Scientist: The target is a HicB-family antitoxin from a Streptococcus type II toxin-antitoxin system, possibly just one domain of it. The starting binder is a nanobody of 124 residues, numbered straight along its chain rather than by an antibody scheme.
Target sequence: MVSVEKVYYPAYVIQDSEGGYKAYLPDFGNDCIASSNNLQETVKGAREALHTCIFKHAQQGNKLPKPYTGTPLTTGLLVEIDVWLEPIIDRANMQAVNKNTTAPRWLIRLAEEKGINFSEVLQAALKQELGITNYIPRAIFDDEDSKGE
Starting binder: QVQLVESGGGLVQAGDSLRVSCAGSGFFPNMLALGWFRQAPGKEREFVASIDLFGRTEYADSVRGRFTISRDNAESMMYLQMNSLKPEDTAVYYCAATDSGSFRGSSGSSKVYWGQGTQVTVSS

Predicted starting complex, target first:
């Protein structure tokens, strides 16, 4: 079981020349990751960018950096942004994969006649066997065998 | 709006030291990355050094150990200390600033501000 503890990553928030705000994540690349004329919206944007960066790292199989602890050279606001890693990593790993299986021909024919979605039934059965009871919207898994989601 | 002015270039002999400076205006202290580039005659502009908002530095392999970048945000200045200069260091040196985290492989929408350049000439 993976720990469910929150992890905190710093965001450094500075005011720009036009009175707006920019937030930067020192751990996740070097682009400005959020900006707004409102400080609170800038921090919300930084949280969203943090989730995106973690998702991309997980998709690529890259380890996450340890949170940066250094002192910035300029005046700004240090904001610690909490995140639950497990849900993000789980979403990154939920890409459907093919699994070759067999079942009796009569059963397959009946299922096809009834229009049963084999992928949905397989997933539901696996979750039940694993003791996983969370609802997942069907739209997330529609067309799992096709390109794009 | 950020504006950049280089100074301190000149003619020196191989083995000498020289410091070039970049004076900034506007929100220069809040730019995420500052850097130096150079362009020798007939060559493309090349990266020399960068320093980010947190003091983290990067250097081209050709200058590592000889050049030191620093920034003084209170004075809106950036410096490049060039030691053990070689004739191949001869170039126009440009200071640069960006509000993205690096000059390498930007996300395509980052804005880079450039100075007009200062000539450094190293004679053998």
């Amino acid at each position: 079981m993976v720990s469910v503890e929150k992890v905190y990553y710093p965001a450094y928030v500075i005011q720009d020349s036009e009175g707006g705000y920019k937030a930067y994540l020192p751990d996740f690349g070097n682009d400005c990751i959020a900006s707004s004329n409102n400080l609170q919206e800038t921090v919300k944007g930084a949280r969203e960018a943090l989730h995106t960066c973690i998702f991309k790292h997980a998709q690529q199989g890259n380890k996450l950096p340890k949170p940066y602890t250094g002192t910035p050279l300029t005046t700004g606001l240090l904001v610690e942004i909490d995140v639950w890693l497990e849900p993000i990593i789980d979403r990154a790993n939920m890409q459907a994969v093919n699994k070759n299986t067999t079942a009796p021909r009569w059963l397959i024919r009946l299922a096809e006649e009834k229009g049963i979605n084999f992928s949905e039934v397989l997933q539901a059965a696996l979750k039940q066997e694993l003791g996983i009871t969370n609802y997942i919207p069907r739209a997330i898994f529609d067309d799992e065998d096709s390109k794009g989601e | 709006q950020v504006q950049l002015v280089e100074s301190g270039g000149g003619l020196v002999q191989a083995g000498d030291s020289l410091r070039v400076s970049c004076a900034g205006s506007g929100f220069f202290p809040n730019m995420l990355a500052l850097g130096w580039f150079r362009q020798a005659p007939g060559k493309e502009r090349e990266f020399v050094a960068s320093i980010d908002l947190f003091g983290r530095t990067e250097y081209a392999d050709s200058v590592r150990g000889r050049f030191t970048i620093s920034r003084d945000n209170a004075e809106s200045m950036m410096y490049l200390q060039m030691n053990s200069l070689k004739p191949e260091d001869t170039a126009v040196y440009y200071c640069a600033a960006t509000d993205s985290g690096s000059f390498r492989g930007s996300s395509g929408s980052s804005k880079v501000y450039w100075g007009q350049g200062t000539q450094v000439t190293v004679s053998s």
How does the starting design sit?

Colleague: All three CDR loops touch the target. In CDR1, F27 rests against the target's D16 and S17, N30 touches I14 and hydrogen-bonds to the backbone of Q15, and L32 meets Y24 and N30. In CDR2, L53 pairs backbone to backbone with the target's L73 and touches Y12 and T74. Its neighbour F54 fills a pocket of Y12, P26, Y68 and P72, while R56 hydrogen-bonds to the backbone of P26. Framework R71 leans on L73. In CDR3, D99 forms a salt bridge with the target's K22, and S102 touches N30. The structures and the outcomes alike are computed from modelled interfaces, not measured in any experiment.

Scientist: The first round combines N30H in CDR1 with D52I and L53S in CDR2. What happens?

Colleague: Predicted binding is reduced, so the template stays as it is. The binder's N30 and L53 both have clear roles, against the target's I14 and Q15 and against Y12, L73 and T74; D52 only grazes L73. The variant has no dependable modelled position, so its new contacts can't be read. Serine is smaller and more polar than leucine, which probably costs greasy contact, but the three edits can't be separated.

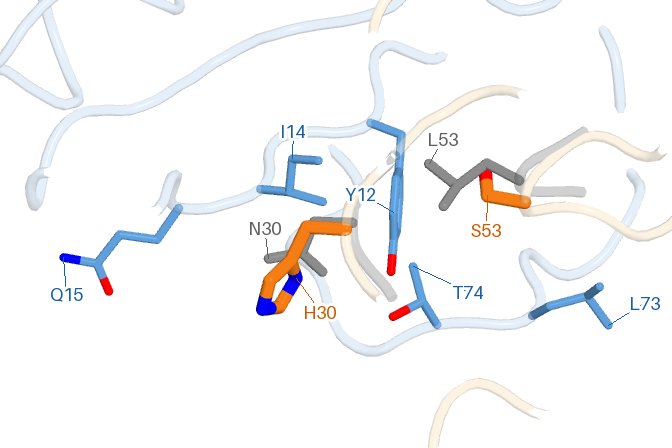
Close-up of N30H and L53S laid onto the earlier design's pose, old side chains gray, new ones orange, and the target's Y12, I14, Q15, L73 and T74 blue. The close-ups each come from a single predicted structure, whose polar contacts are dashed; the discussion ignores those that don't recur across predictions.

Scientist: Next come F27Y and P29N in CDR1, with S107H in CDR3. How does that round fare?

Colleague: Predicted binding is essentially unchanged, and the edits are not carried forward. Y27 keeps the contact with the target's D16 and S17 that F27 had. N29 gains a hydrogen bond from its backbone to T74, and H107, like the serine before it, only brushes D31. Meanwhile the unedited D99 loses its salt bridge with K22. The gain and the loss may offset each other.

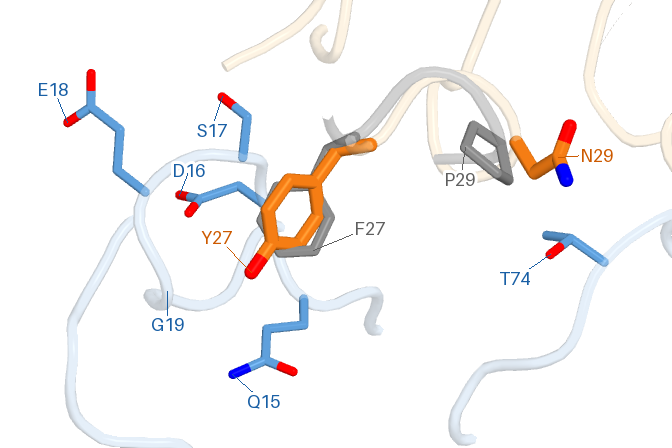
Close-up of F27Y and P29N, with the target's Q15, D16, S17, E18, G19 and T74.

Scientist: Now F54I and G55F in CDR2, plus S102E in CDR3?

Colleague: This variant is expected to be a weaker binder, and the template holds. F54 sits among the target's Y12, P26, Y68 and P72, G55 lies lightly by L73, and S102 touches N30. None of the replacements can be placed reliably. Isoleucine lacks the flat aromatic ring of phenylalanine, so it may fill that pocket less well, though the other two edits could share the blame.

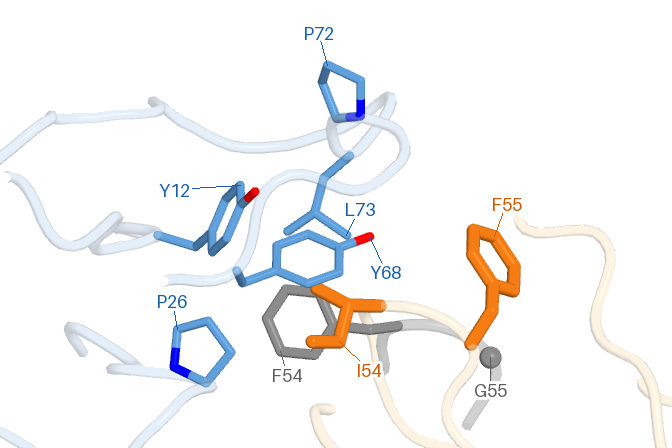
Close-up of F54I and G55F, with the target's Y12, P26, Y68, P72 and L73.

Scientist: What about F27R and N30F in CDR1 together with F54S in CDR2?

Colleague: Predicted binding goes down, and nothing is kept. The edits replace F27 beside the target's D16 and S17, N30 at I14 and the Q15 backbone, and F54 in its pocket. The model gives no trustworthy placement for the new side chains. Arginine could in principle suit acidic D16, but small, polar serine probably leaves the F54 pocket poorly filled.

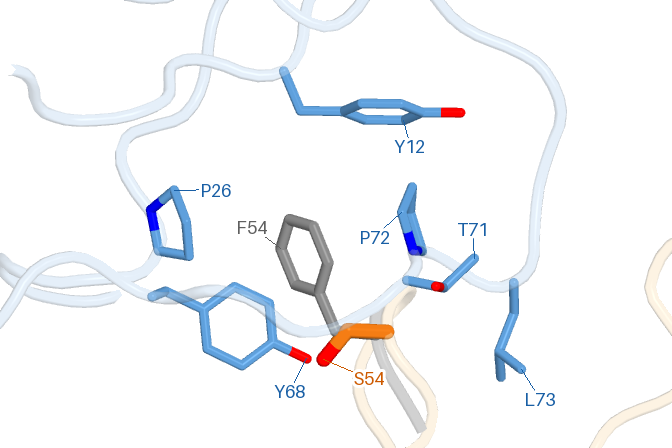
Close-up of F54S laid onto the earlier design's pose, with the target's Y12, P26, Y68, T71, P72 and L73.

Scientist: The next round moves to lighter contacts: D52Q in CDR2, with S100R and S107P in CDR3.

Colleague: It is expected to bind less well, so the template is untouched. The original residues do little directly: D52 skims the target's L73, S100 skims N30, and S107 skims D31. Those contacts don't explain the drop, and the variant's pose is too uncertain to help. One possibility is that proline, which restricts the backbone, disturbs the CDR3 loop.

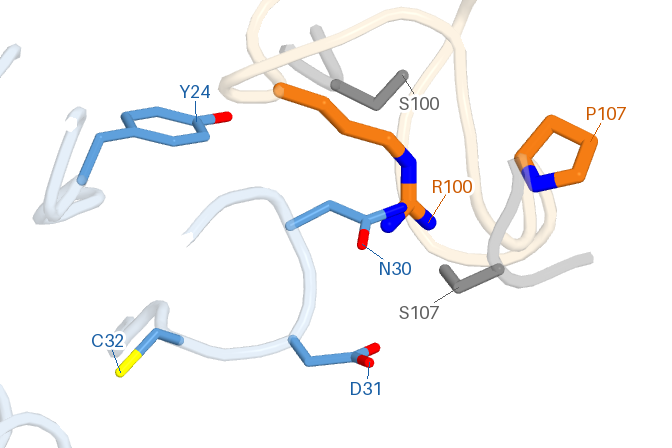
Close-up of S100R and S107P, with the target's Y24, N30, D31 and C32.

Scientist: And F27A in CDR1, R56S in CDR2 and S102V in CDR3?

Colleague: Reduced again, by prediction, and the template remains. F27 covers the target's D16 and S17, R56 hydrogen-bonds to the backbone of P26, and S102 touches N30. With no reliable pose, it is unclear what survives. Alanine and serine are much smaller than the residues they replace, so lost reach is a likely reason.

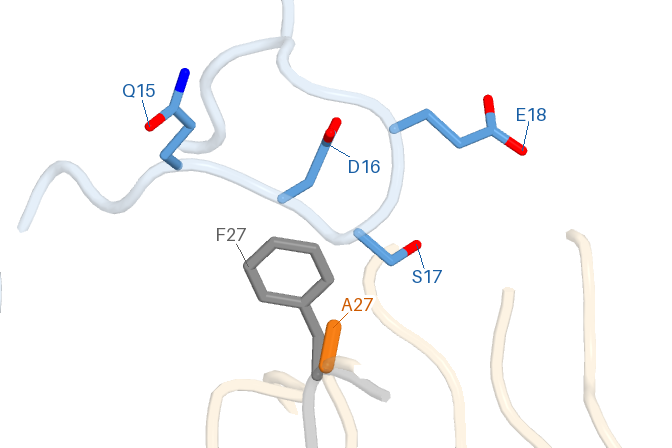
Close-up of F27A, with the target's Q15, D16, S17 and E18.

Scientist: Then L53F and F54L, effectively a swap in CDR2, plus D99S in CDR3?

Colleague: The variant is predicted to be a weaker binder and is dropped. L53 lies along the target's L73 and T74 and touches Y12, F54 occupies the neighbouring pocket, and D99 pairs with K22. The new arrangement can't be modelled with confidence. Serine carries no charge, so it can't replace the salt bridge to K22; the swap may also hurt, since each position could need its own shape.

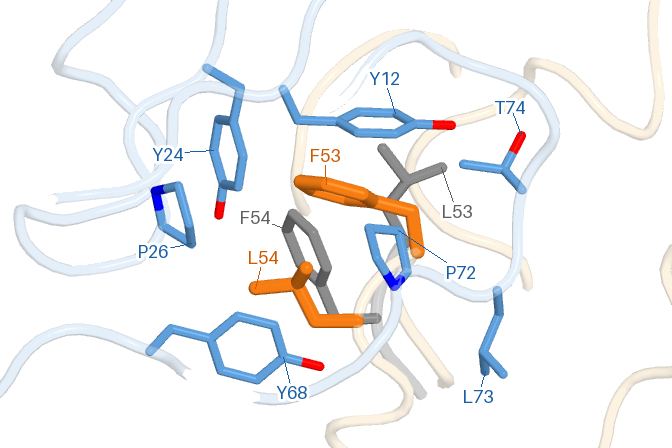
Close-up of L53F and F54L, with the target's Y12, Y24, P26, Y68, P72, L73 and T74.

Scientist: This round brings back F27Y in CDR1, now with G55V in CDR2 and D99E in CDR3.

Colleague: Predicted binding is improved by a large margin, and all three edits enter the template. Y27 still covers the target's D16 and S17, and now also touches Q15 and hydrogen-bonds to its backbone. V55 rests on L73, where glycine has no side chain to offer. E99 gives up the salt bridge with K22 and sits close to the like-charged D16, yet it hydrogen-bonds to S17 and, through its own backbone, to Y24. Those added contacts probably outweigh the repulsion, but no edit can be credited alone.

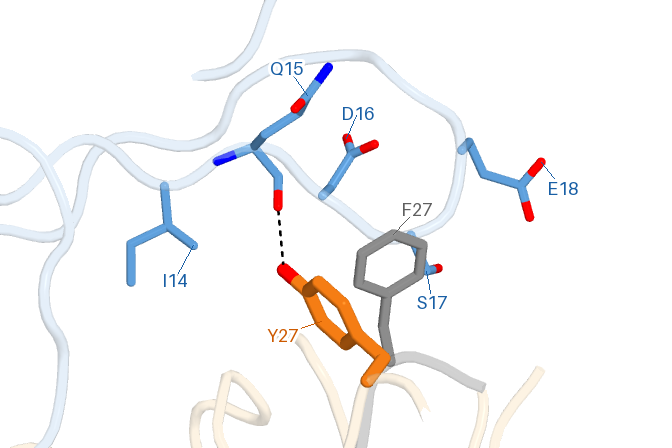
Close-up of F27Y, with the target's I14, Q15, D16, S17 and E18.

Scientist: On that template, G101F, S102N and V112T, all in CDR3?

Colleague: Predicted binding is about the same, so the edits are not adopted. F101 keeps glycine's backbone hydrogen bond to the target's N30 and adds broad contact with Y24, P26, G29, N30 and I33. N102 hydrogen-bonds to N30, while position 112 has no steady contact either way. Against that, L32 and R56 lose their contacts with N30, and F54 loses one with Y24. These losses may cancel the gains.

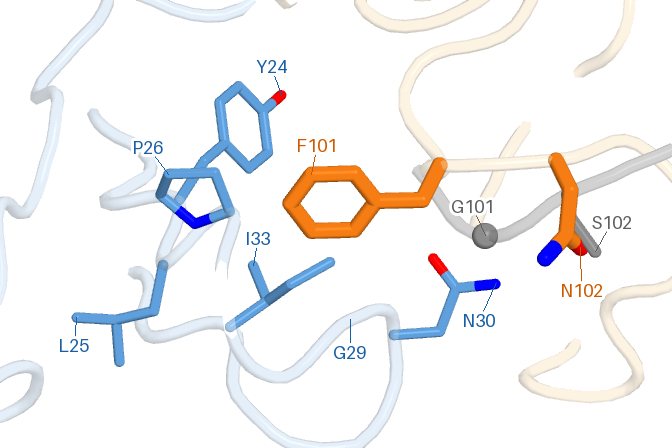
Close-up of G101F and S102N, the old binder laid onto the new pose, with the target's Y24, L25, P26, G29, N30 and I33.

Scientist: G101F and V112T return, this time with L32M in CDR1 and S102 left alone. Does that differ?

Colleague: Yes, it is expected to be a stronger binder, and L32M, G101F and V112T join the template. F101 makes the same broad contacts as in the previous round. M32 keeps the target's Y24 but not N30, and E99 now also touches K22. A large aromatic ring probably suits the mixed surface around Y24 and P26. Why this set does better than the last is not clear from the contacts.

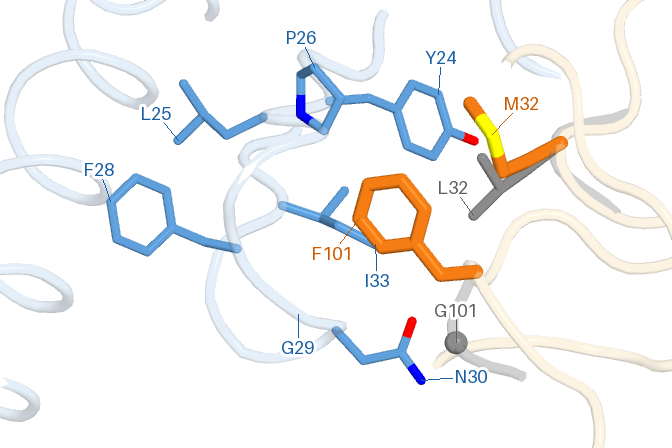
Close-up of L32M and G101F, the old binder laid onto the new pose, with the target's Y24, L25, P26, F28, G29, N30 and I33.

Scientist: Next, Y27L in CDR1 with L53V and F54T in CDR2.

Colleague: Predicted binding falls sharply, and the template stands. Y27 holds the target's Q15, D16 and S17, L53 pairs with the L73 backbone, and F54 fills the pocket of Y12, P26, Y68 and P72. The variant has no dependable pose. Leucine can't make tyrosine's side-chain hydrogen bond, and threonine is smaller than phenylalanine, so both sites probably lose contact.

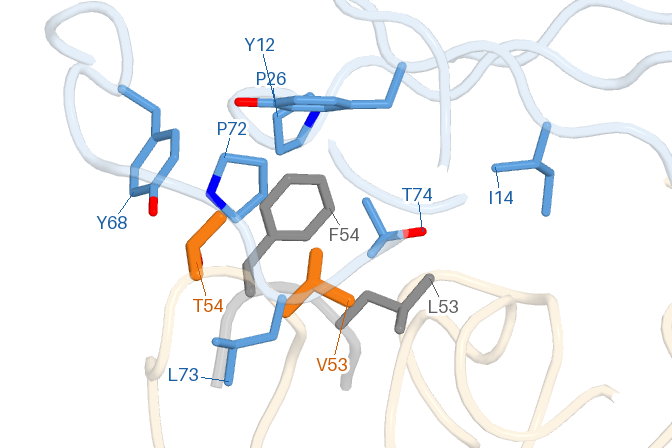
Close-up of Y27L's companion edits L53V and F54T, with the target's Y12, I14, P26, Y68, P72, L73 and T74.

Scientist: Now three CDR3 edits: E99Y, S102N and R104S?

Colleague: Predicted binding is improved, and all three are carried forward. Y99 keeps the hydrogen bonds to the target's S17 and Y24, still touches K22, and now lies against D16. N102 hydrogen-bonds to N30, and position 104 has no steady contact before or after. Tyrosine likely helps by keeping the polar contacts without placing a negative charge beside D16, though N102 may contribute too.

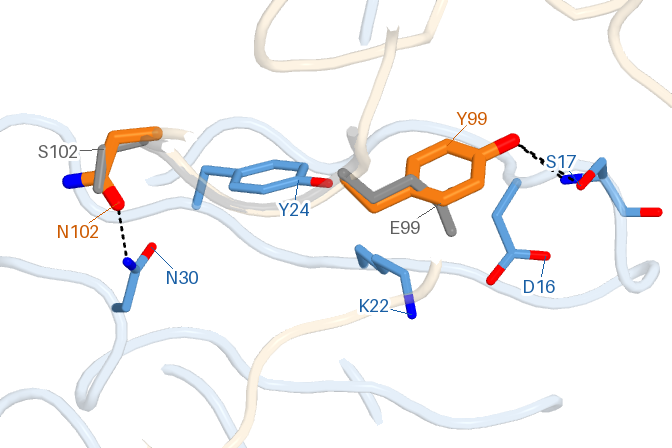
Close-up of E99Y and S102N, with the target's D16, S17, K22, Y24 and N30.

Scientist: What if Y99E and F101G go back to earlier residues, with S100F added between them?

Colleague: This is expected to be a much weaker binder, and the template is kept. E99 retains the hydrogen bonds to the target's S17 and Y24 but again puts a like charge near D16. F100 gains contact with K22 and Y24, while G101 gives up nearly everything F101 held around Y24, P26, G29, N30 and I33. Losing that large ring is a probable cause, and F100 evidently doesn't make up for it.

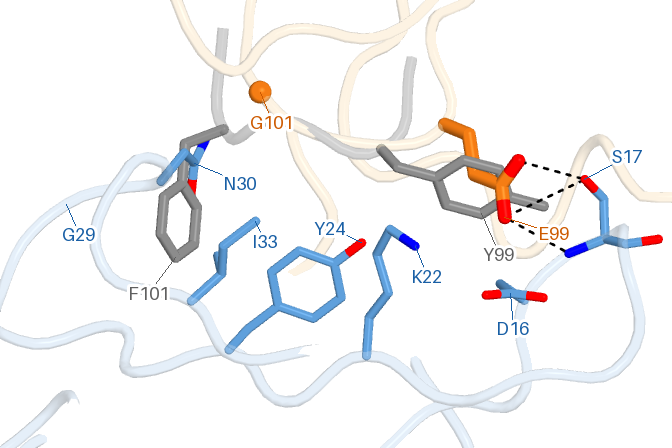
Close-up of Y99E and F101G, with the target's D16, S17, K22, Y24, G29, N30 and I33.

Scientist: N30E in CDR1, D52L in CDR2 and Y99S in CDR3?

Colleague: Predicted binding is strongly reduced, so none is kept. N30 touches the target's I14 and hydrogen-bonds to the Q15 backbone, D52 has only a light contact with L73, and Y99 bridges D16, S17, K22 and Y24. The new side chains have no reliable placement. Serine is far smaller than tyrosine and probably can't span the same patch.

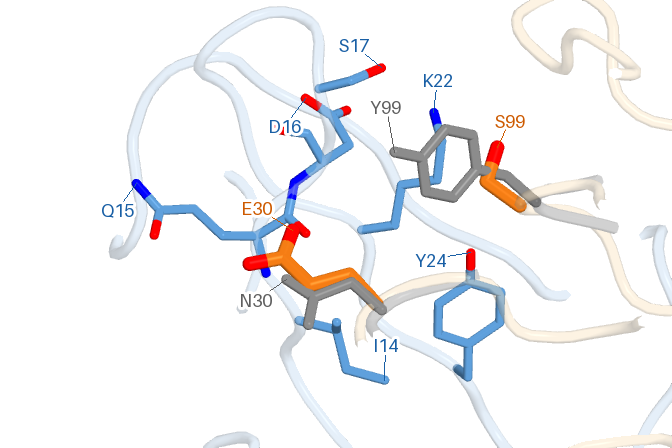
Close-up of N30E and Y99S laid onto the earlier design's pose, with the target's I14, Q15, D16, S17, K22 and Y24.

Scientist: N30F, then, with Y99N and F101L in CDR3?

Colleague: Far weaker, according to the predictions, and the template doesn't change. F30 loses the hydrogen bond to the target's Q15 backbone and only skims I14. N99 keeps K22 and its backbone bond to Y24 but loses D16 and S17. L101 still reaches Y24, G29 and N30, but not P26 or I33. Phenylalanine's side chain can't hydrogen-bond as asparagine's does, which may account for part of the loss.

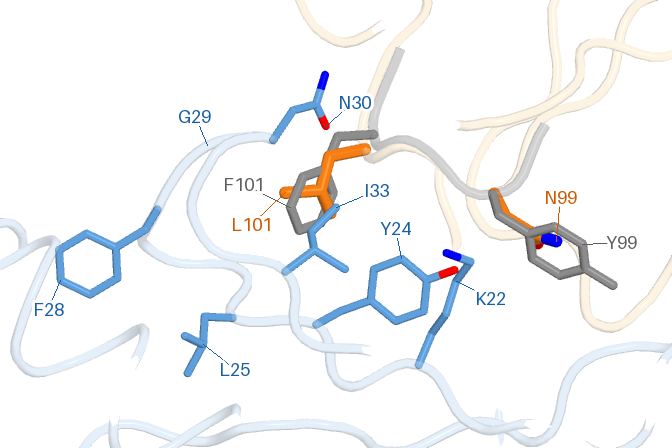
Close-up of Y99N and F101L, with the target's K22, Y24, L25, F28, G29, N30 and I33.

Scientist: And Y27F in CDR1, L53V in CDR2 and F101T in CDR3?

Colleague: Predicted binding is again much reduced, and the edits are rejected. F27 keeps the target's S17 but loses Q15 and D16. V53 holds its backbone pairing with L73 and touches Y12 and T74, so its contacts don't explain the drop. T101 keeps Y24 and N30 but gives up P26, G29 and I33, and Y99 loses its hydrogen bond to S17. Threonine's small size is the likeliest single reason.

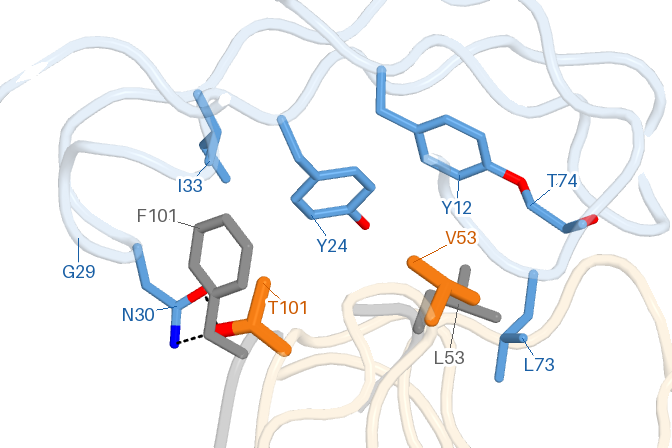
Close-up of L53V and F101T, with the target's Y12, Y24, G29, N30, I33, L73 and T74.

Scientist: Which design stands at the end?

Colleague: The template from the E99Y, S102N and R104S round, which is predicted to bind far better than the start. It carries F27Y, L32M, G55V, D99Y, G101F, S102N, R104S and V112T.
Final binder: QVQLVESGGGLVQAGDSLRVSCAGSGYFPNMMALGWFRQAPGKEREFVASIDLFVRTEYADSVRGRFTISRDNAESMMYLQMNSLKPEDTAVYYCAATYSFNFSGSSGSSKTYWGQGTQVTVSS

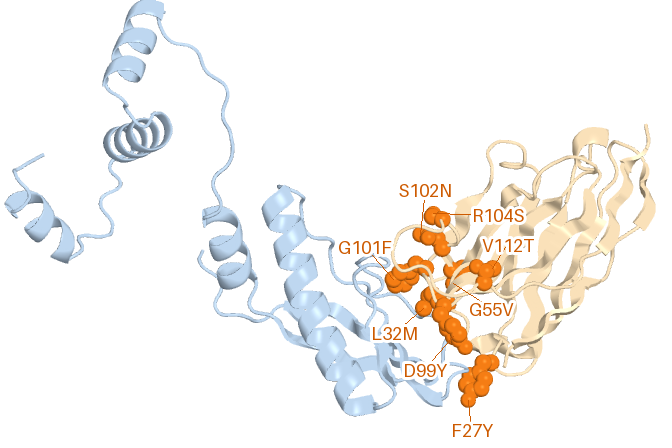
The whole final complex, target pale blue and binder pale orange, with side chains that differ from the start as orange spheres.

Scientist: So what does this target want from a binder?

Colleague: The predictions favor an aromatic residue at binder position 27, best as tyrosine, against the target's Q15, D16 and S17; arginine, alanine and leucine there all appear in weaker variants. They favor asparagine at 30, for I14 and the Q15 backbone, over histidine, phenylalanine or glutamate. In CDR2 they favor leucine at 53 along L73 and phenylalanine at 54 in the pocket of Y12, P26, Y68 and P72; every substitute tried at either position comes with a loss. Valine at 55 and arginine at 56 look useful, on thinner evidence.

In CDR3, position 99 seems to want a side chain that reaches S17 and K22 without a negative charge beside D16. Tyrosine does this, glutamate is a partial answer, and serine and asparagine fare poorly. Position 101 favors phenylalanine across Y24, P26, G29, N30 and I33, rather than glycine, leucine or threonine, and asparagine at 102 can add a hydrogen bond to N30. What to avoid is shrinking the large side chains at 27, 54, 99 and 101. Since the edits always come in threes, each of these lessons is a lean rather than a proof, and whether any of these designs really binds remains unknown.